# Shaping a nanobody against Gar1

The starting design is a 114-residue nanobody modeled against strands and neighboring loops of its target, the H/ACA RNA-protein complex protein Gar1 from TACK group archaea.

Target: MKNIGKIVHYTKFKVFVAESKRMVPLNTSIYDDRKRKIGVVTDVIGPINKPYLVIKPLVNKPEKYVGKEIYVLRVK

Starting design: QVQLVESGGGLVQVGGSLRLSCVVSGSVFEPLYQGWYRQAPGKRREMVADILLPDTINYAGSVKGRFTISRDNAKKTSYLQMNNVKPEDTGVYYCRLLTPNSYWGQGTQVTVSS

Predicted starting complex, target first:
Amino acid sequence: MKNIGKIVHYTKFKVFVAESKRMVPLNTSIYDDRKRKIGVVTDVIGPINKPYLVIKPLVNKPEKYVGKEIYVLRVK
Amino acid sequence: QVQLVESGGGLVQVGGSLRLSCVVSGSVFEPLYQGWYRQAPGKRREMVADILLPDTINYAGSVKGRFTISRDNAKKTSYLQMNNVKPEDTGVYYCRLLTPNSYWGQGTQVTVSS
């Protein structure tokens, strides 16, 4: 797994906002450090060199994920 | 239902100033994201300035210190103040809204002349 950034907000619109080191495609699956799928990318905003990911959460208590590092299943 | 209308574009001399407005119609009062993007002929659309909730503002490096983004939630309006404009600022300026659904305006032309 590759660390791509971290969750910086859980918004009133019930989505994660994450800082990212790079652009990722829409519908990319997002994982935590335990390889659990925690969300899916629904939009990418901001500048290309410092994008934010908008992520639909797939977890029960999303507030607890703010500050957590996020990963993609990019191997090799 | 949600519509974005840009205004304030036009011709401006190098070193001059221009203020763009983006009025949001519909029931959205505080979106997740309001942004201004621009596209010059033959180039990709690029972010110029944006506001991400709660209060994060970003600028493209090429406009930092010259442009200012702001909003008036009571008027459902986003503003881009363009100061000390340069020829490379020429292009079509688009406002963007995320609710989290993504909406774009139709754009307003800015032309910087010497």
């Amino acid at each position: 797994m590759k660390n791509i950034g971290k969750i910086v907000h859980y918004t009133k619109f019930k989505v994660f906002v994450a800082e990212s080191k790079r652009m990722v495609p829409l519908n990319t699956s997002i994982y935590d450090d335990r390889k659990r799928k925690i969300g899916v990318v629904t939009d990418v905003i901001g500048p290309i060199n410092k994008p934010y990911l908008v992520i639909k959460p797939l977890v029960n208590k999303p507030e607890k994920y703010v500050g957590k590092e996020i990963y993609v299943l990019r191997v090799k | 239902q949600v519509q974005l209308v840009e205004s304030g574009g036009g011709l401006v001399q190098v070193g001059g100033s221009l203020r763009l407005s983006c009025v949001v119609s519909g029931s959205v009062f505080e979106p997740l994201y309001q942004g201004w993007y621009r596209q010059a002929p033959g180039k990709r659309r690029e972010m110029v300035a944006d506001i991400l909730l709660p209060d994060t503002i970003n600028y493209a490096g090429s406009v930092k210190g010259r442009f200012t983004i702001s909003r008036d939630n009571a008027k459902k309006t986003s503003y881009l103040q363009m100061n000390n404009v340069k020829p490379e600022d020429t292009g079509v300026y688009y406002c963007r809204l995320l609710t989290p659904n993504s909406y774009w305006g139709q754009g307003t032309q800015v032309t910087v002349s010497s």

Numbering is sequential along each chain, not by an antibody scheme, and residues belong to the binder unless marked as Gar1's. In CDR1, E30 pairs with Gar1 K12, L32 lies against Gar1 T11, F13 and V17, and Y33 meets Gar1 I45. CDR2 reaches Gar1 H9, V17 and Y52, while framework M47 covers Gar1 G46 and P47. In CDR3, R96 pairs with Gar1 D43, and L98 and P100 add packing.

All structures and binding effects here are computed estimates, untested by experiment. Each trial mutates the incumbent, the best design so far.

## Trial 1

E30 forms a salt bridge with Gar1 K12, and S102 in CDR3 grazes Gar1 D43. Does binding get worse or better with E30I+S102D?

Prediction: Much worse, most likely, so the starting design stays. No reliable bound arrangement emerges. Removing a charge pair and placing an acid near Gar1 D43 could both contribute.

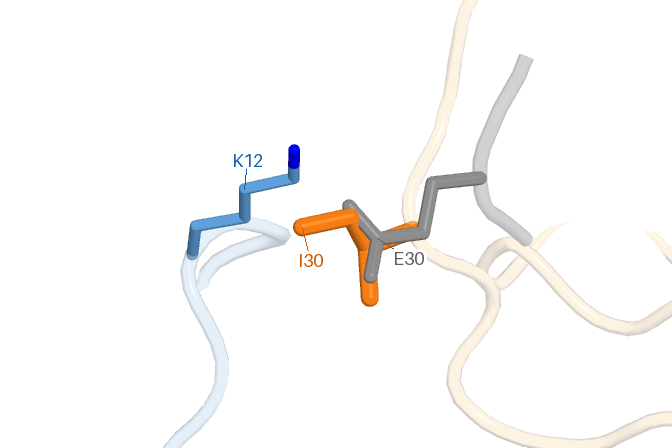
E30I beside Gar1 K12, with the old side chain gray, the new one orange and the target blue. Each close-up shows one of several predicted models, with close polar atoms joined by dashes; the description keeps to bonds found in a majority of the models.

## Trial 2

In CDR2, L52 rests on Gar1 V17 and Y52, while T56 only brushes that tyrosine. Does L52I+T56I do anything to binding?

Prediction: Yes, it should strengthen it, and this becomes the incumbent. Both isoleucines contact Gar1 Y52, and I52 also meets Gar1 I45. N58 gains Gar1 P47, while L32 loses Gar1 V17 and M47 loses Gar1 G46. More hydrocarbon around the tyrosine may explain the pair's advantage.

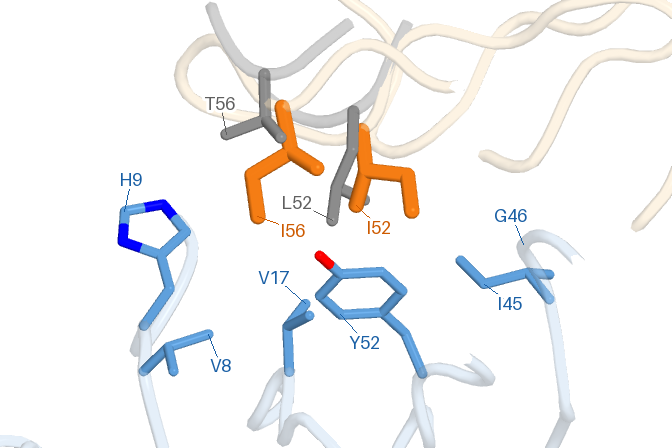
L52I+T56I among Gar1 V17, I45 and Y52.

## Trial 3

In CDR1, P31 skims Gar1 F13, and L32 now contacts Gar1 T11, F13 and V54. True or false: P31E+L32N strengthens binding.

Prediction: False; modeled binding gets weaker, and the incumbent stays. E31 reaches Gar1 K12 and M47 regains Gar1 G46, but N32 keeps only Gar1 F13 and E30 loses its salt bridge. A polar amide probably suits this largely hydrophobic patch poorly, though its effect is not isolated.

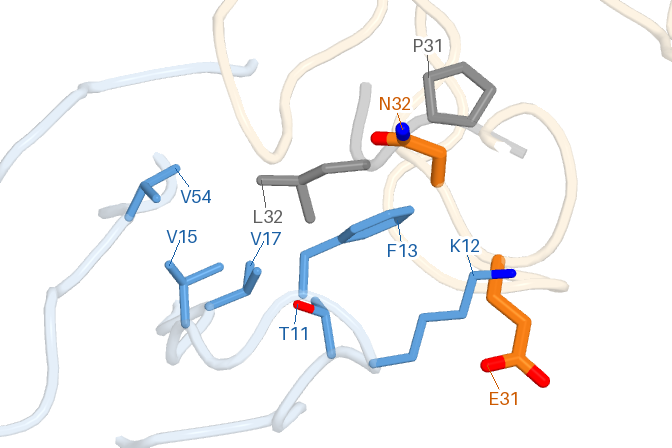
P31E+L32N near Gar1 T11, K12, F13 and V54.

## Trial 4

Y33 in CDR1 leans on Gar1 I45. Does Y33D weaken or strengthen the association?

Prediction: It is expected to weaken it greatly and is dropped. The binder finds no dependable placement, plausibly because a short, charged side chain cannot cover isoleucine as an aromatic ring does.

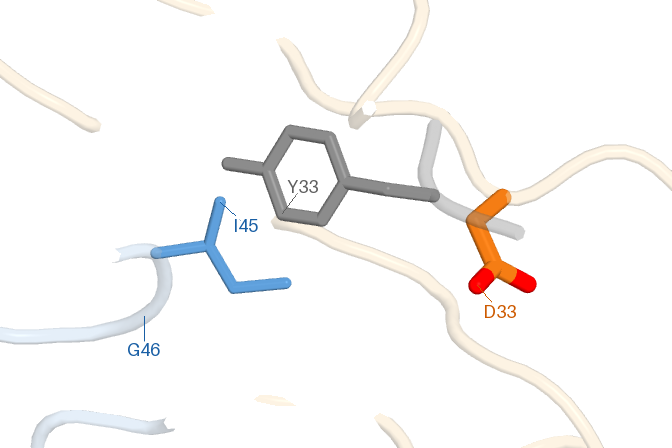
Y33D laid onto the earlier design's pose, beside Gar1 I45 and G46.

## Trial 5

I56 in CDR2 sits against Gar1 Y52. What is the binding consequence of I56V?

Prediction: Reduced binding in the model, so I56 stays. Valine still meets Gar1 Y52, and the contacts alone do not explain the decline. Being one carbon smaller, it may bury less of the ring.

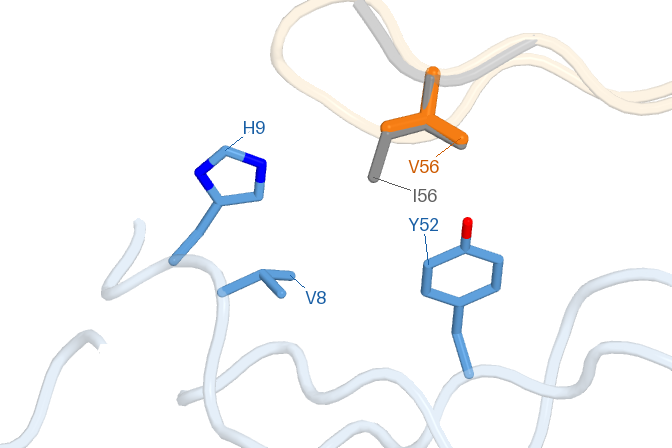
I56V near Gar1 V8, H9 and Y52.

## Trial 6

L53 in CDR2 lightly touches Gar1 H9 and F13, and P100 in CDR3 rests on Gar1 F13. Would L53Q+P100M be a stronger or a weaker candidate?

Prediction: Neither; it seems about equivalent, and the incumbent stays. Q53 grazes Gar1 H9, T11 and K12, while M100 keeps Gar1 F13. M47 gains Gar1 G46 and T99 gains Gar1 F13, but L32 loses Gar1 T11 and V54, and L98 loses Gar1 I45. These shifts may cancel out.

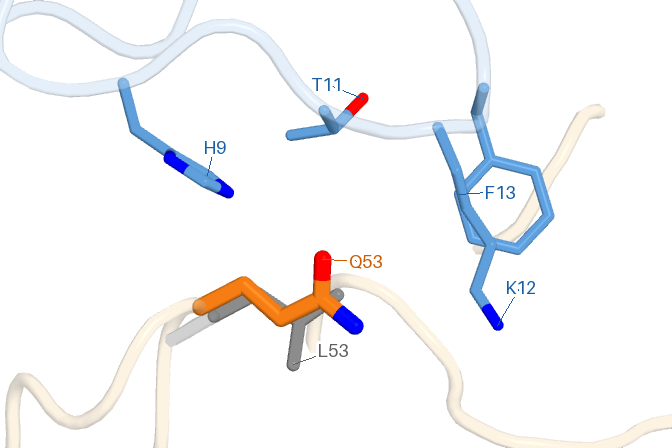
L53Q near Gar1 H9, T11, K12 and F13.

## Trial 7

Y33 covers Gar1 I45, and R96 in CDR3 forms a salt bridge with Gar1 D43. Is binding worse or better with Y33W+R96S?

Prediction: Far worse, most likely, and neither mutation is kept. No convincing complex forms. Serine cannot replace the charge pair, and the bulkier tryptophan may crowd its site, but their effects cannot be separated here.

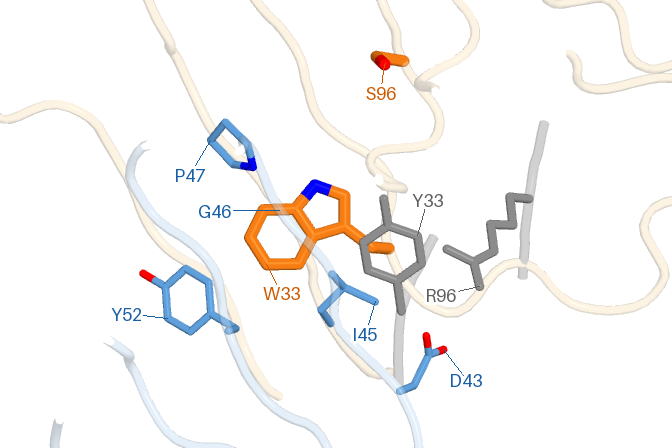
Y33W+R96S near Gar1 D43, I45 and G46.

## Trial 8

Y33 and CDR3's L98 both contact Gar1 I45, and L98 also meets Gar1 D43. Does Y33H+L98R affect binding at all?

Prediction: Yes, it sharply weakens computed binding, and the incumbent stands. The binder's position becomes uncertain. Although arginine could in principle pair with Gar1 D43, the more polar side chains probably make a poor cover for Gar1 I45.

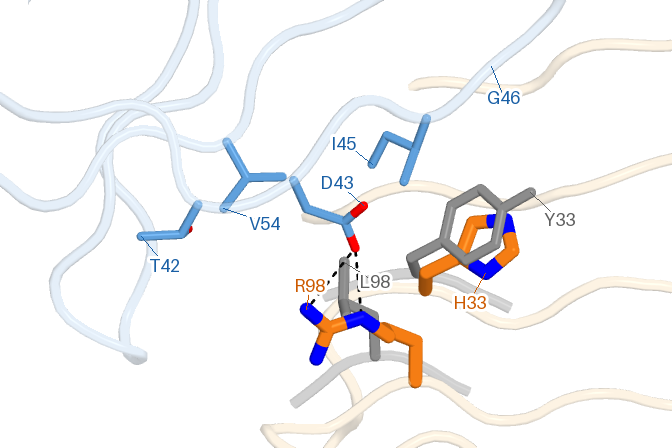
Y33H+L98R around Gar1 D43, I45 and V54.

## Trial 9

L32 in CDR1 lies against Gar1 T11, F13 and V54. True or false: L32F strengthens binding.

Prediction: True, modeled binding improves, and F32 joins the incumbent. The ring keeps those partners and adds Gar1 V15 and V17. M47 gains Gar1 G46 and T99 gains Gar1 F13, while L98 loses Gar1 D43. Phenylalanine appears to fill this valine-rich patch more completely than leucine.

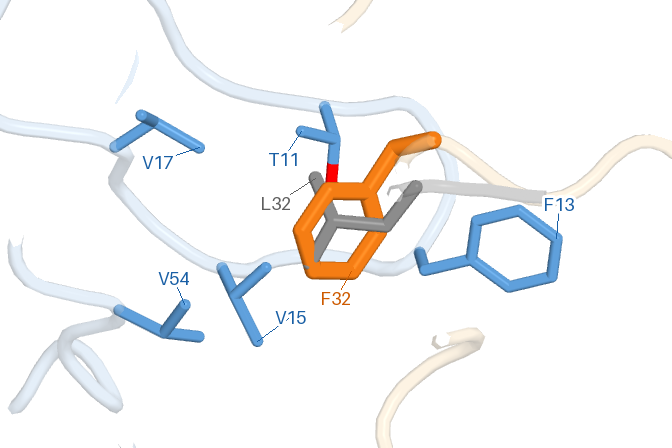
L32F among Gar1 T11, F13, V15, V17 and V54.

## Trial 10

P31 brushes Gar1 F13, and F32 spans Gar1 T11, F13, V15, V17 and V54. Does P31D+F32L weaken or strengthen the association?

Prediction: It likely weakens it, so the incumbent stays. L32 retains only Gar1 T11, and D31 merely skims Gar1 K12 and F13. Losing the ring is a plausible cause, consistent with trial 9, although replacing the rigid proline may also matter.

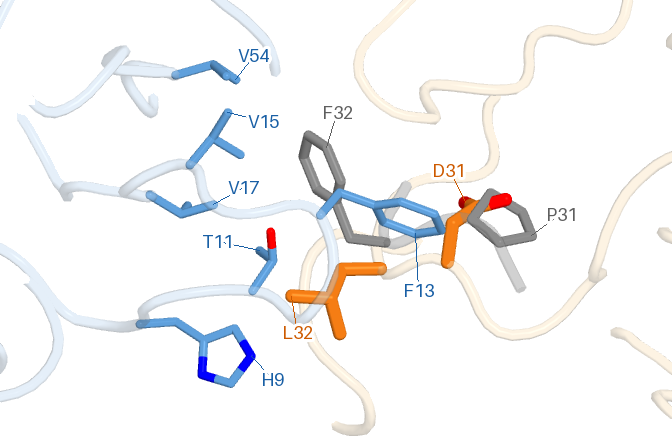
P31D+F32L near Gar1 T11, F13, V15, V17 and V54.

## Trial 11

F32 occupies the patch formed by Gar1 T11, F13 and the nearby valines. How would you summarize the effect of F32S?

Prediction: Greatly reduced binding is expected, and F32 stays. The model yields no trustworthy complex. Small, polar serine presumably leaves the hydrophobic surface uncovered, extending the decline from phenylalanine to leucine.

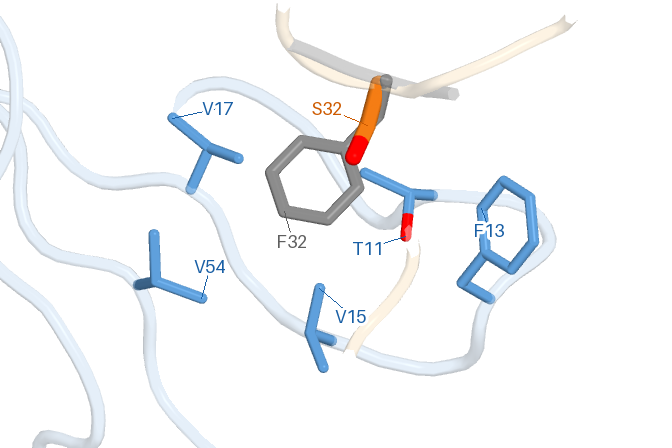
F32S laid onto the earlier design's pose, among Gar1 T11, F13, V15, V17 and V54.

## Trial 12

N58 in CDR2 contacts Gar1 P47, while R96 pairs with Gar1 D43. Would N58Q+R96N make a stronger or a weaker candidate?

Prediction: Much weaker, it seems, and it is set aside. No clear binding position emerges. As in trial 7, the positive charge facing Gar1 D43 is gone, a likely cause, though the longer amide at 58 could contribute.

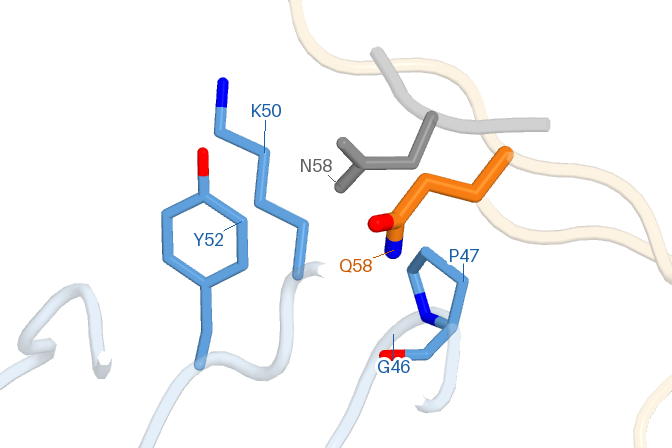
N58Q near Gar1 G46, P47, K50 and Y52.

## Trial 13

R96 supplies CDR3's salt bridge to Gar1 D43. Does binding get worse or better with R96Q alone?

Prediction: Far worse, most likely, so R96 stays. The binder again lacks a reliable placement. Glutamine can form hydrogen bonds but is shorter and neutral, suggesting that arginine's charge and reach matter. Losing them could also account for trials 7 and 12.

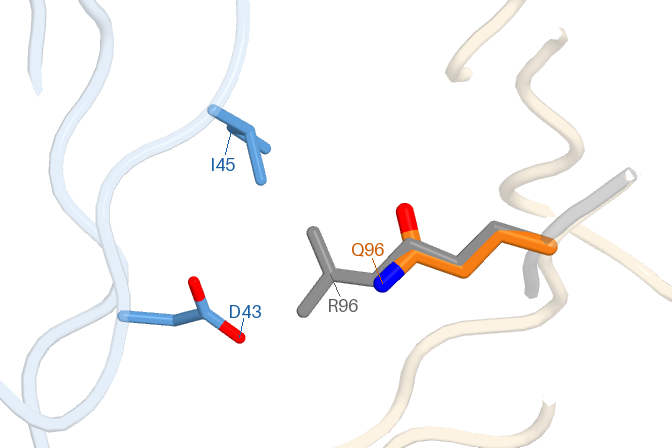
R96Q laid onto the earlier design's pose, beside Gar1 D43 and I45.

## Trial 14

D50 in CDR2 forms a hydrogen bond with the backbone of Gar1 G46. Does D50N do anything to binding?

Prediction: Yes, it severely weakens modeled binding, and D50 stays. The complex cannot be placed with confidence. Asparagine is nearly the same size, but its neutral amide may accept the backbone hydrogen bond less well than a carboxylate.

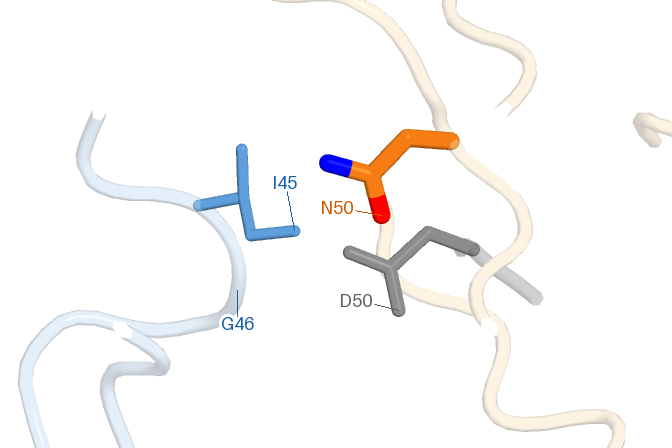
D50N beside Gar1 I45 and G46.

## Trial 15

P100 in CDR3 rests against Gar1 F13. True or false: P100E strengthens binding.

Prediction: True, computed binding improves, and E100 is carried forward. The glutamate only grazes Gar1 F13, and I52 loses a contact that it makes with Gar1 V17 in the previous incumbent. The contacts do not explain the gain; a freer loop or attraction to the lysine-rich target might.

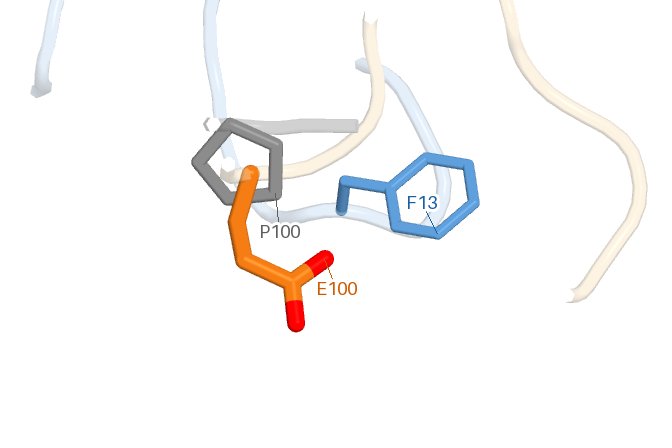
P100E beside Gar1 F13.

## Trial 16

In the incumbent, E30 in CDR1 only brushes Gar1 F13, and P54 in CDR2 lies on Gar1 H9. Does E30D+P54G weaken or strengthen the association?

Prediction: It should strengthen it, and both mutations are kept. D30 settles against Gar1 K12 in a salt bridge. G54 makes no lasting contact, but L53 now packs against Gar1 H9 and V17, while F29 leaves Gar1 F13. The charge pair, a more flexible CDR2, or both may be responsible.

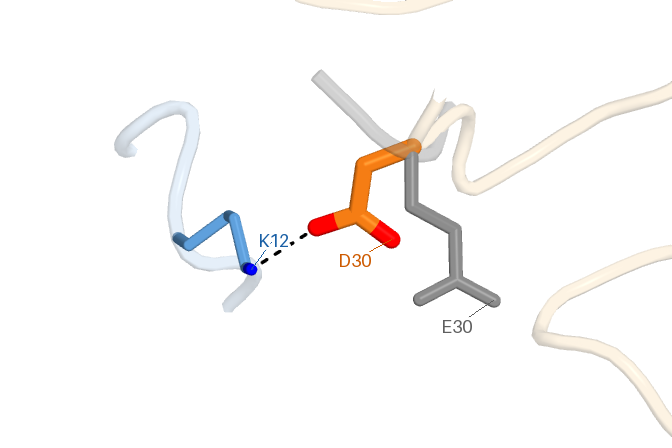
E30D beside Gar1 K12.

## Trial 17

F29 in CDR1 now has no consistent target partner, and N58 in CDR2 contacts Gar1 P47. What does F29D+N58L mean for binding?

Prediction: Enhanced binding is expected, making this the incumbent. L58 spans Gar1 P47 and Y52, while D29 lightly touches Gar1 K12 and F13. Leucine plausibly extends the nonpolar cover around the tyrosine, and aspartate may suit the nearby lysine. Neither is tested alone.

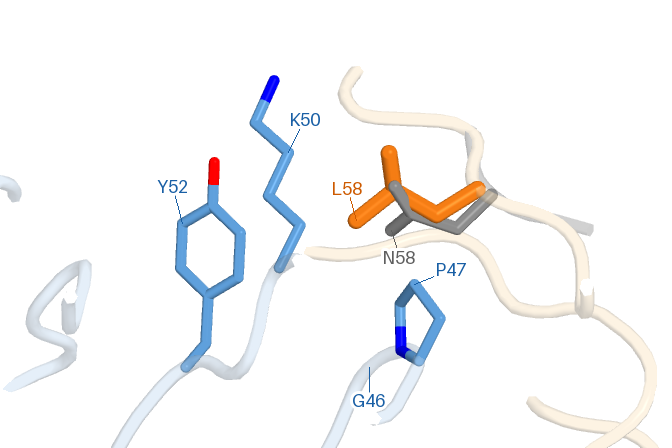
N58L near Gar1 G46, P47, K50 and Y52.

## Trial 18

D50 still holds the backbone of Gar1 G46 through a hydrogen bond. Would D50E be a stronger or a weaker candidate?

Prediction: Much weaker, it seems, so D50 stays. E50 keeps the bond and presses against Gar1 G46, M47 loses that glycine, and D29 gains a backbone hydrogen bond with Gar1 K12. These contacts hardly explain so large a drop, though the extra methylene may crowd the site. Alongside D50N, this suggests that both length and charge matter.

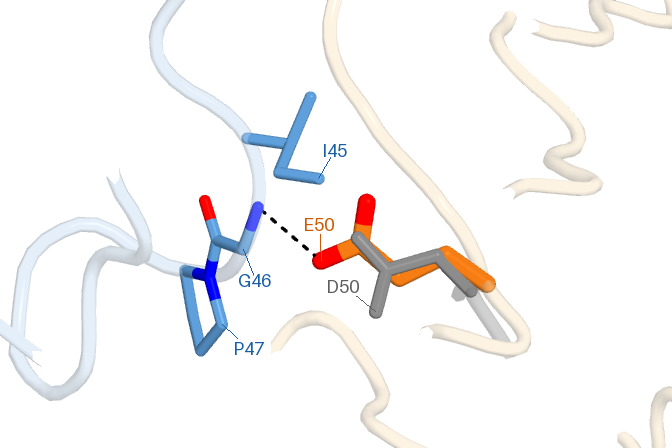
D50E near Gar1 I45, G46 and P47.

## The resulting design

The best design overall comes from trial 17 and carries F29D+E30D+L32F+L52I+P54G+T56I+N58L+P100E. It is predicted to bind far better than the start, with a confidently modeled interface.

Final design: QVQLVESGGGLVQVGGSLRLSCVVSGSVDDPFYQGWYRQAPGKRREMVADIILGDIILYAGSVKGRFTISRDNAKKTSYLQMNNVKPEDTGVYYCRLLTENSYWGQGTQVTVSS

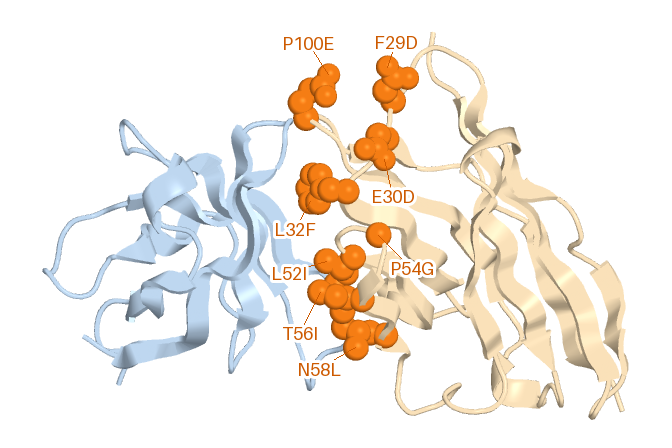
The whole final complex, with Gar1 pale blue, the binder pale orange and side chains that differ from the start as orange spheres.

## What Gar1 wants from a binder

The predictions favor broad nonpolar coverage. Phenylalanine at 32 suits Gar1 T11, F13, V15, V17 and V54, and tyrosine at 33 covers Gar1 I45. Aliphatic I52, I56 and L58 surround Gar1 Y52, supported by M47 on Gar1 G46 and P47 and by L53 on Gar1 H9 and V17.

They also favor precise polar anchors: arginine at 96 for Gar1 D43 and aspartate at 50 for the backbone of Gar1 G46. Acids at 29, 30 and 100, near Gar1 K12 and F13, accompany predicted gains, as does glycine at 54, though only P100E is isolated.

The predictions disfavor small or polar residues at 32, aspartate at 33, valine in place of I56, a neutral residue at 96, and even conservative replacements of D50.